# A nanobody against S-adenosylmethionine decarboxylase

The surface covered by this nanobody lies on the S-adenosylmethionine decarboxylase proenzyme from Cellulomonadaceae. It centers on two loops, one carrying a proline and a glutamine, the other a proline and adjacent glutamates, with strand and helix residues at the margins.

Target sequence: MPTDQVNRNLVYVFDVSGGDPALLDDETTVRTCIAQVVDRAGLTPLGETSHRFAPQGFSMATLLAESHLAVHTWPEEGTAYLTLTTCRAPSSGSFEEDTRSLLRETFSAAGVTVRTLL

Starting nanobody: QVQLQESGGGLVQAGGSLRLSCAASGSISSFSNTGWYRQAPGKEREFVAAISRRGVPFYADSVKGRFTISRDNAKNTVYLQMNSLKPEDTAVYYCAVDLTSHRPPDYWGQGTQVTVSS

Computed backbone of the complex, before any changes:
Amino acid sequence: MPTDQVNRNLVYVFDVSGGDPALLDDETTVRTCIAQVVDRAGLTPLGETSHRFAPQGFSMATLLAESHLAVHTWPEEGTAYLTLTTCRAPSSGSFEEDTRSLLRETFSAAGVTVRTLL
Amino acid sequence: QVQLQESGGGLVQAGGSLRLSCAASGSISSFSNTGWYRQAPGKEREFVAAISRRGVPFYADSVKGRFTISRDNAKNTVYLQMNSLKPEDTAVYYCAVDLTSHRPPDYWGQGTQVTVSS
Repeated sequence: MPTDQVNRNLVYVFDVSGGDPALLDDETTVRTCIAQVVDRAGLTPLGETSHRFAPQGFSMATLLAESHLAVHTWPEEGTAYLTLTTCRAPSSGSFEEDTRSLLRETFSAAGVTVRTLL
Repeated sequence: QVQLQESGGGLVQAGGSLRLSCAASGSISSFSNTGWYRQAPGKEREFVAAISRRGVPFYADSVKGRFTISRDNAKNTVYLQMNSLKPEDTAVYYCAVDLTSHRPPDYWGQGTQVTVSS
């Protein structure tokens, strides 16, 4: 068994609360935010699938060379979450705070929390 | 168990207005979404409008600017004001509720016919 295997299951979960319903329901806003998260993380998108819900809400999953990212919004509750699984750690500890700030600004949110599973 | 009773349908000339009502047996302020769907002959049921627990309205693109959803919490009633009606608005209109942000709706009314004549 290799004893120096690189960690391949970094998981980040960002929870958005108190977000603007119109922004959370806007597909272009969500897609732009995801592209920025992926770019800031230095990850490579390979493909995606998405679904717009009625009355509201948007879900998207992005396949990455390094694993995957998913986003789900509930405009009716003012909430969303974003999960990022990756085998490559971002280069600095500022990724978590920078992504929290991006999500807060993007959705005009009251708060964003982050959890990591290592 | 939520019971829904629609009223206010009928025959109207193009360009006219109707107001639909949906009375609910439970507290409408506790439902994640309360709203309206419609089904024209030979077509699938489609979303029209909904109002969230927080009072935020959402509309299908085809009705934005012409229809207004509102609610009266004291009467446990949701209203759909339909202005500038067109023949393509002809359908059976169903009230529907979603209790906990599940998709699709949890409960449906019996429907009320709206017919828009040219």

All structures and outcomes here came from computational prediction, and none was confirmed by experiment. Numbering runs sequentially along each chain rather than by an antibody scheme. Substitutions always refer to the nanobody, and each variant was made from and compared with the current lead, the best design up to that point.

## S32Q and R53L

Combining S32Q in CDR1 with R53L in CDR2 was computed to be strongly unfavorable. The binder's Ser32 had hydrogen-bonded to the target's Glu77, and Arg53 had formed a salt bridge with it. No reliable pose emerged. Leucine cannot pair with a carboxylate, a plausible cost, although Gln32 may have contributed.

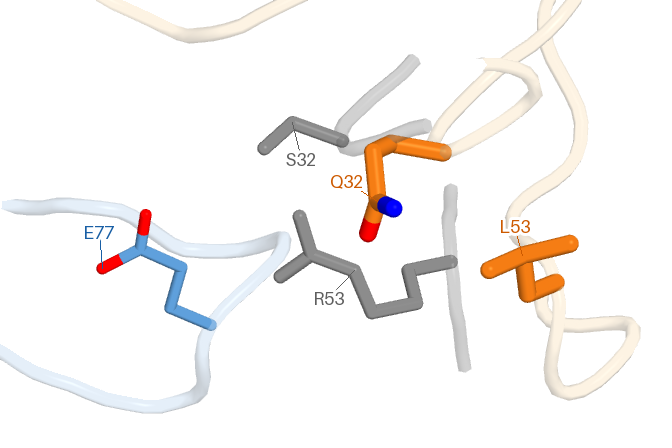
S32Q and R53L beside target Glu77, with old side chains gray, new ones orange and target residues blue. Only one of the repeated predictions is pictured each time, with dashes for its possible hydrogen bonds; the text follows the consensus of the predictions, so the two can differ.

## N33R and S52R

N33R in CDR1 with S52R in CDR2 was also computed to be highly unfavorable. Asn33 had rested against the target's Pro55 and hydrogen-bonded to its Gln56, while Ser52 lay against its Glu76. The variant's placement was uncertain, perhaps because arginine was too long for one or both sites.

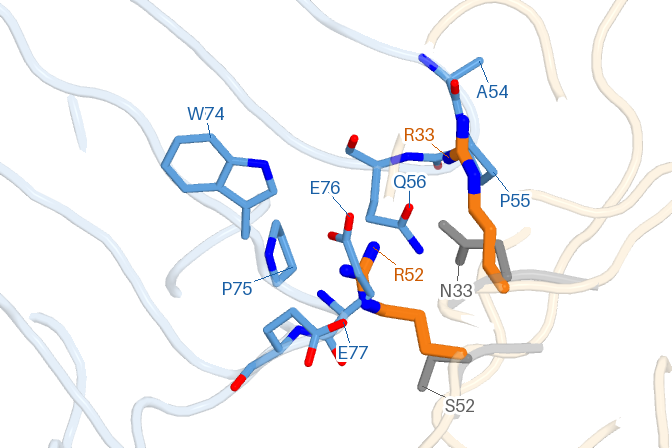
N33R and S52R, laid onto the earlier design's pose, near target Pro55, Gln56 and Glu76.

## F58I

On its own, F58I in CDR2 was computed to be unfavorable. The phenylalanine had covered the target's Asp25, Gln56 and Pro75. Isoleucine gave no dependable pose, suggesting that a hydrophobic side chain could not simply stand in for the broad, flat ring.

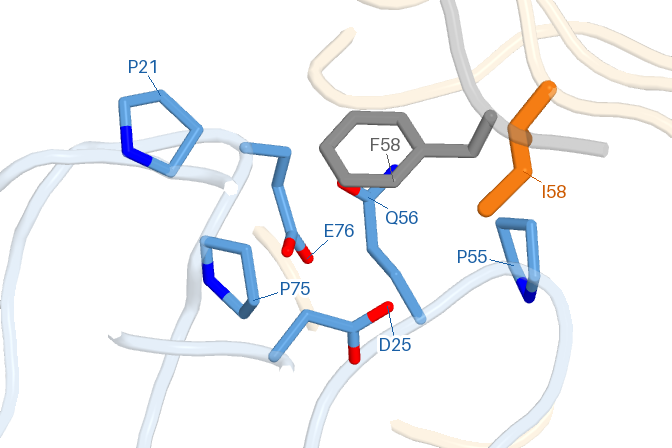
F58I among target Asp25, Gln56 and Pro75.

## V56L and D98S

The pairing of V56L in CDR2 and D98S in CDR3 was computed to be strongly favorable. Leu56 kept valine's contact with the target's Pro21 and also reached Glu76. Position 98 made no stable contact before or after, though removing an aspartate may have eased repulsion from this acidic surface.

Elsewhere in the binder, Arg54 gained packing and a salt bridge with Glu77, Phe58 exchanged Asp25 for Glu76, and Ser32 and Ser101 lost their hydrogen bonds to Glu77. Neither substitution could be credited alone, and both entered the current lead.

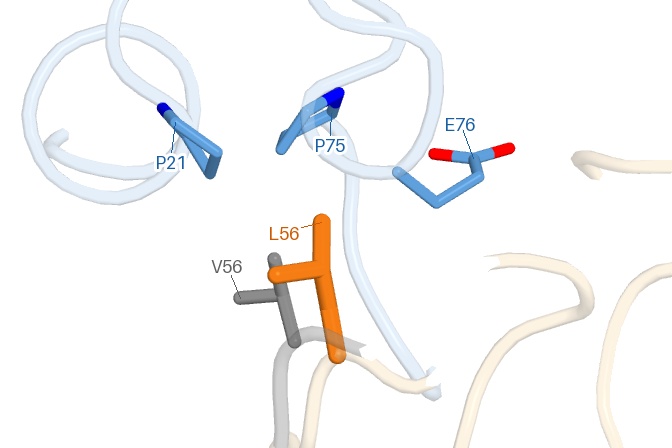
V56L near target Pro21, Pro75 and Glu76.

## S101R and H102F

In CDR3, S101R plus H102F was computed to be very unfavorable. Ser101 had hydrogen-bonded to the target's Glu76. His102 had lain against the target's Phe53 and Trp74 while hydrogen-bonding to its Thr73 backbone, a bond that a phenyl ring cannot make. That loss or arginine's bulk might explain why no trustworthy pose was found.

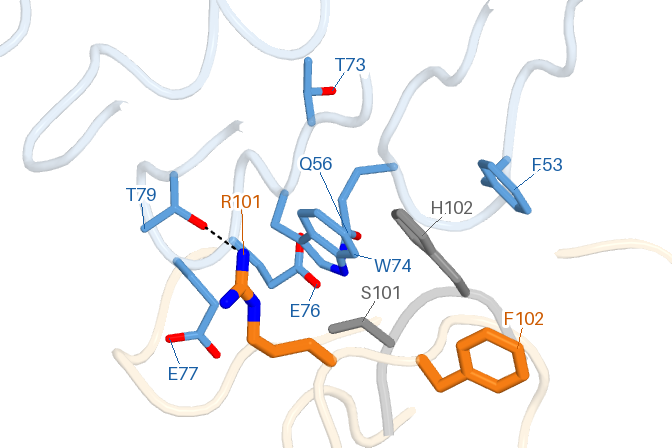
S101R and H102F near target Phe53, Thr73, Trp74 and Glu76.

## N33R and R54S

A large unfavorable effect was computed for N33R with R54S in CDR2. The complex could not be modelled reliably. Arginine again displaced the asparagine that met the target's Pro55 and Gln56, and serine could not reproduce Arg54's salt bridge to Glu77. Either change might have been enough.

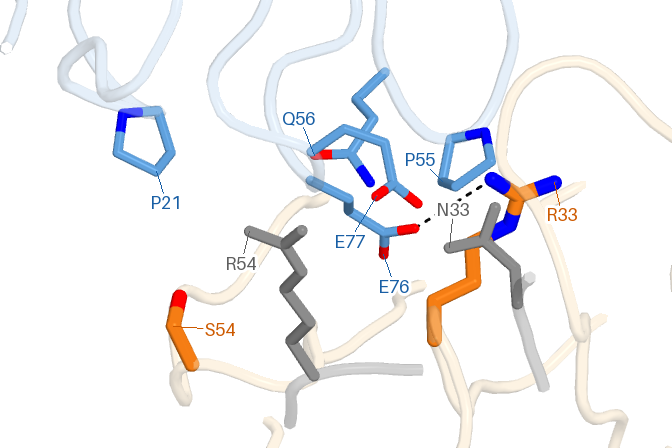
N33R and R54S near target Pro55, Gln56 and Glu77.

## R54H and L56G

Introducing R54H and L56G into CDR2 was computed to be markedly unfavorable. The pose was left in doubt. Histidine, shorter and mostly uncharged, was probably a poor partner for the target's Glu77, and glycine offered no side chain to lay against Pro21 and Glu76.

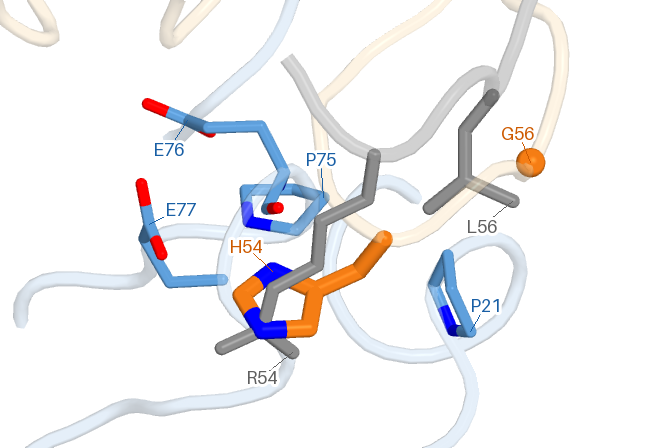
R54H and L56G near target Pro21, Glu76 and Glu77.

## F58Y and H102M

Together, F58Y and H102M were computed to be unfavorable. Tyr58 touched the target's Pro55 and Gln56 but gave up Pro75 and Glu76, and Met102 held none of histidine's contacts. The binder's Arg54 also lost its salt bridge, and Leu56 its contact with Glu76. New hydrogen bonds from Ser32 to Glu77 and from the Ser101 backbone to Trp74 apparently did not compensate.

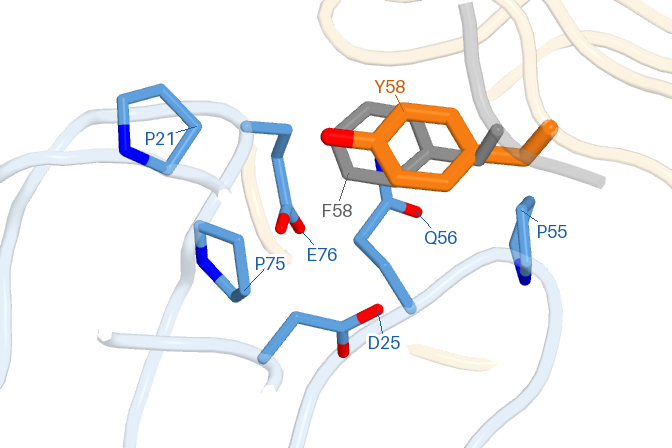
F58Y near target Pro55, Gln56, Pro75 and Glu76.

## L56P

The single substitution L56P was computed to be strongly unfavorable. Leucine had bridged the target's Pro21 and Glu76, whereas the proline variant had no credible pose. Proline's short reach and constrained backbone may both have suited this part of CDR2 poorly.

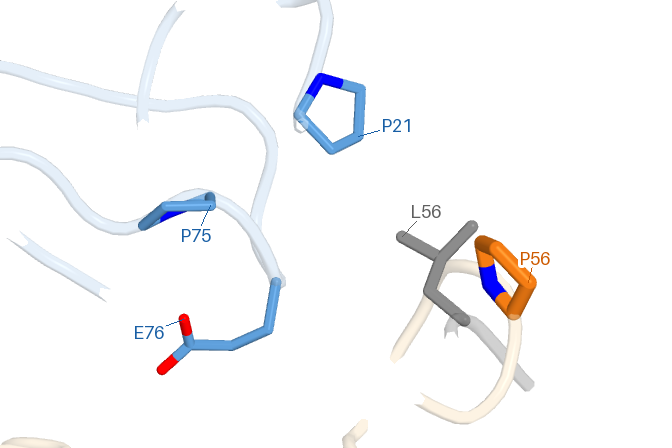
L56P near target Pro21 and Glu76.

## N33M and R54N

For N33M with R54N, the computed effect was highly unfavorable. No convincing arrangement was predicted. Methionine lacks the amide with which Asn33 bonded to the target's Gln56, and asparagine lacks the charge with which Arg54 held Glu77, so each plausibly removed a polar anchor.

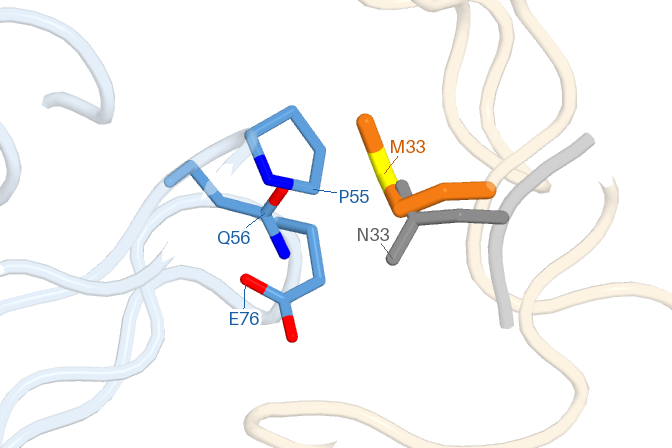
N33M near target Pro55 and Gln56.

## S32V

S32V was computed to be favorable. Both serine and valine only grazed the target's Glu76, so the contacts did not explain the gain. Val32 was carried into the current lead.

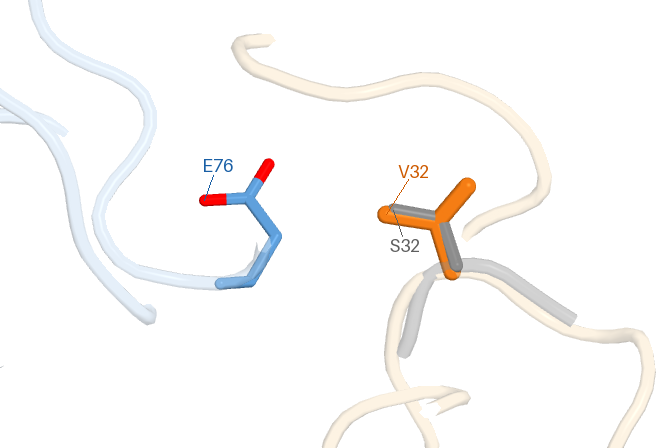
S32V beside target Glu76.

## F58R and S101N

Making F58R alongside S101N was computed to be very unfavorable. The prediction settled on no firm pose. The ring that had covered the target's Gln56, Pro75 and Glu76 was gone, and the longer asparagine may have disturbed the hydrogen bond from position 101 to Glu76.

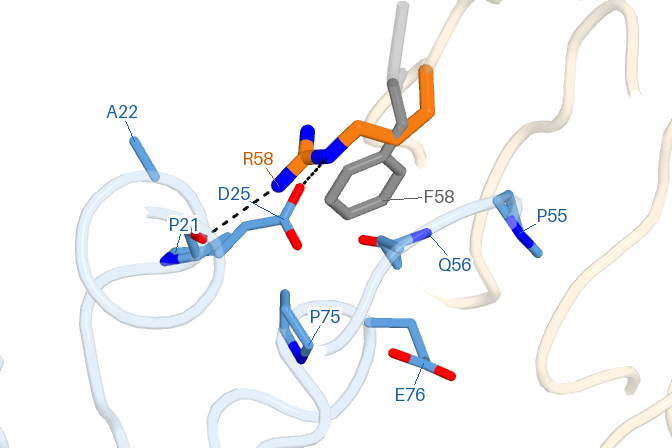
F58R near target Gln56, Pro75 and Glu76.

## L56I and T100R

L56I with T100R in CDR3 was computed to be favorable. Ile56 met the target's Pro21 and Glu76 as leucine had, and the binder's Phe58 regained Asp25. Neither residue at position 100 touched the target consistently. A subtly better fit or long-range attraction to the acidic patch could have helped, but the two were not separated. The current lead took both substitutions.

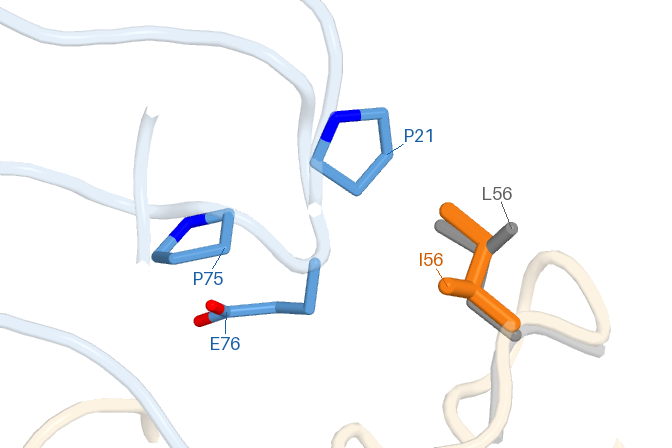
L56I near target Pro21 and Glu76.

## F58R

Tested alone, F58R was computed to be strongly unfavorable. Arg58 formed a salt bridge with the target's Asp25 and still touched Gln56, but it abandoned Pro55, Pro75 and Glu76. The new charge pair seemed a poor trade for aromatic packing across both target loops.

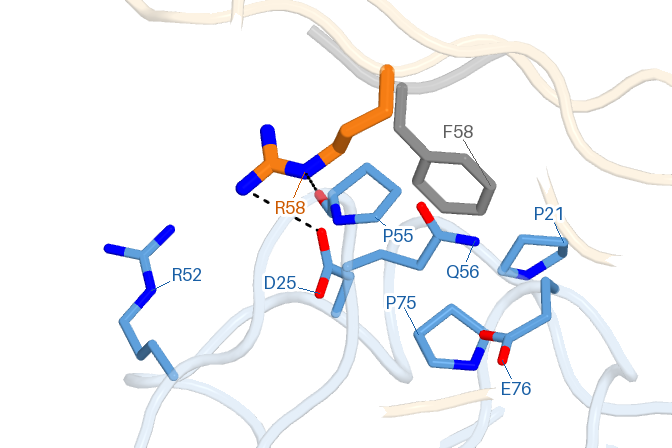
F58R among target Asp25, Pro55, Gln56, Pro75 and Glu76.

## V32N and S52K

The computed outcome of V32N with S52K was markedly unfavorable. In the current lead, Val32 and Ser52 both now pressed against the target's Glu76. The variant could not be placed with confidence. Despite its complementary charge, lysine may have been too large here, as arginine may have been earlier, though Asn32 could share the blame.

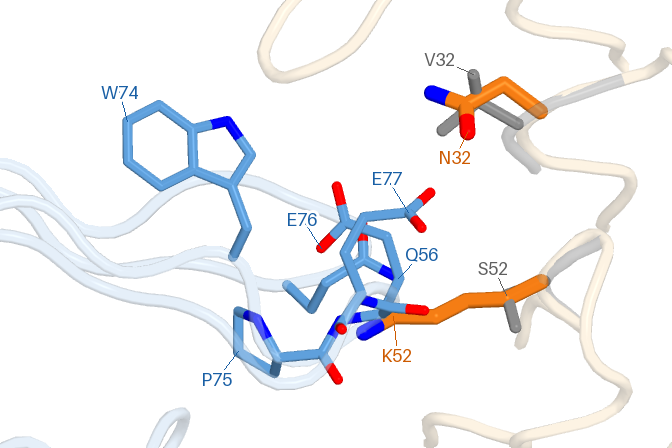
S52K and V32N, laid onto the earlier design's pose, near target Glu76 and Glu77.

## F58R and S101D

Coupling F58R to S101D was computed to be highly unfavorable. No secure pose was obtained. F58R had already been costly by itself, and aspartate may have added to the damage by putting a negative charge where serine had hydrogen-bonded to the target's Glu76.

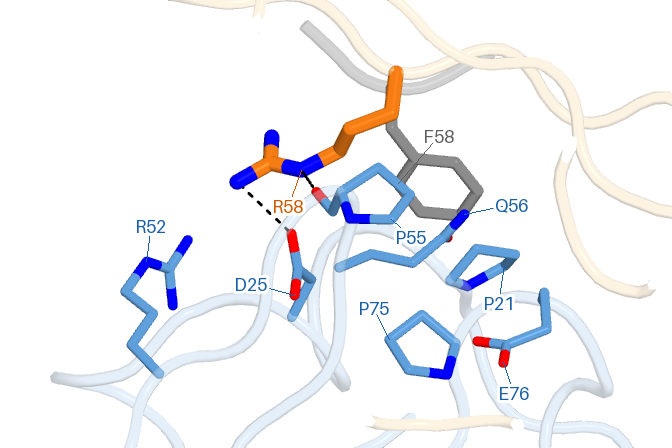
F58R near target Asp25, Pro55, Gln56 and Pro75.

## F31Y and V32S

Within CDR1, F31Y plus V32S was computed to be unfavorable. Position 31 had no lasting target contact with either ring, while Ser32 merely brushed the target's Glu76, against which valine had packed. That lost packing was the only evident difference.

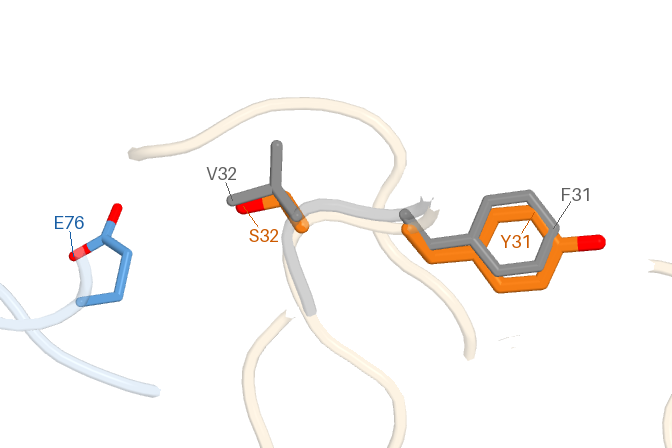
V32S and F31Y near target Glu76.

## V32S

Reverting position 32 alone, with V32S, was likewise computed to be unfavorable. Contact with the target's Glu76 again became marginal, so the penalty did not require Tyr31. Valine's branched, nonpolar side chain appeared to fit this spot better than serine.

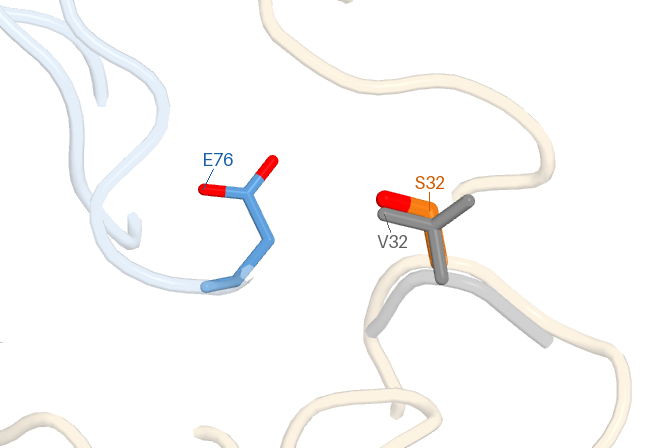
V32S beside target Glu76.

## S52A

S52A was computed to be essentially neutral. Alanine sat against the target's Glu76 just as serine had, suggesting that the hydroxyl mattered little as long as the residue stayed small. The current lead kept Ser52.

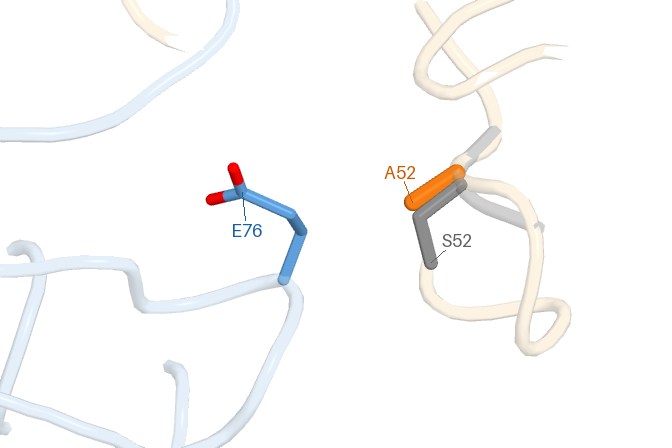
S52A beside target Glu76.

## What this target wants from a binder

The best design carried S32V, V56I, D98S and T100R. It was computed to be far more favorable than the starting nanobody, with a confidently predicted interface.

Final nanobody: QVQLQESGGGLVQAGGSLRLSCAASGSISSFVNTGWYRQAPGKEREFVAAISRRGIPFYADSVKGRFTISRDNAKNTVYLQMNSLKPEDTAVYYCAVSLRSHRPPDYWGQGTQVTVSS

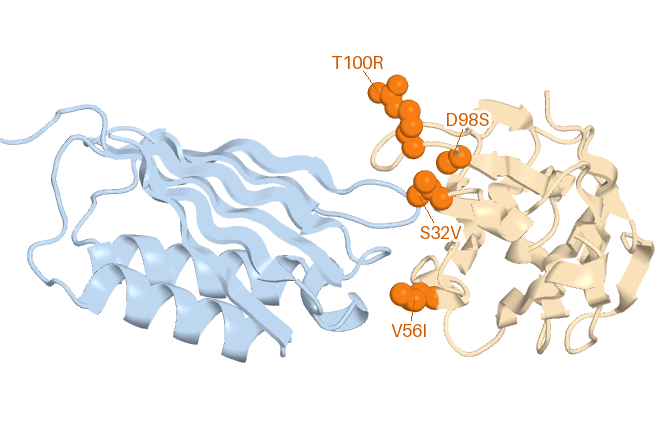
The whole final complex, with the target pale blue, the binder pale orange and side chains that differ from the start as orange spheres.

The predictions favored a different treatment for each of the target's neighboring glutamates. Glu77 took salt bridges from the binder's Arg53 and Arg54. Glu76 was surrounded by Val32, a small residue at 52, Ile56 and Phe58, with a hydrogen bond from Ser101. Position 56, which also met the target's Pro21, did best with leucine or isoleucine, although each arrived with a second substitution.

Phenylalanine was preferred at 58, where it spanned the target's Asp25, Pro55, Gln56, Pro75 and Glu76. The binder's Asn33, Phe47 and Ala50 covered Pro55, with Asn33 also bonding to Gln56, and His102 supplied both a ring for the target's Phe53 and Trp74 and a hydrogen bond to the Thr73 backbone. Support for keeping Asn33, Arg53, Arg54, Ser101 and His102 came only from paired substitutions, and Phe47 and Ala50 were never varied.

The models argued against proline or glycine at 56, against giving up the ring at 58, and against treating an acidic surface as an invitation to add basic residues everywhere. Every variant with a new arginine or lysine at 33, 52, 58 or 101 was computed to be unfavorable, whereas the favorable variants that shifted charge did so at 98 and 100, away from direct contact.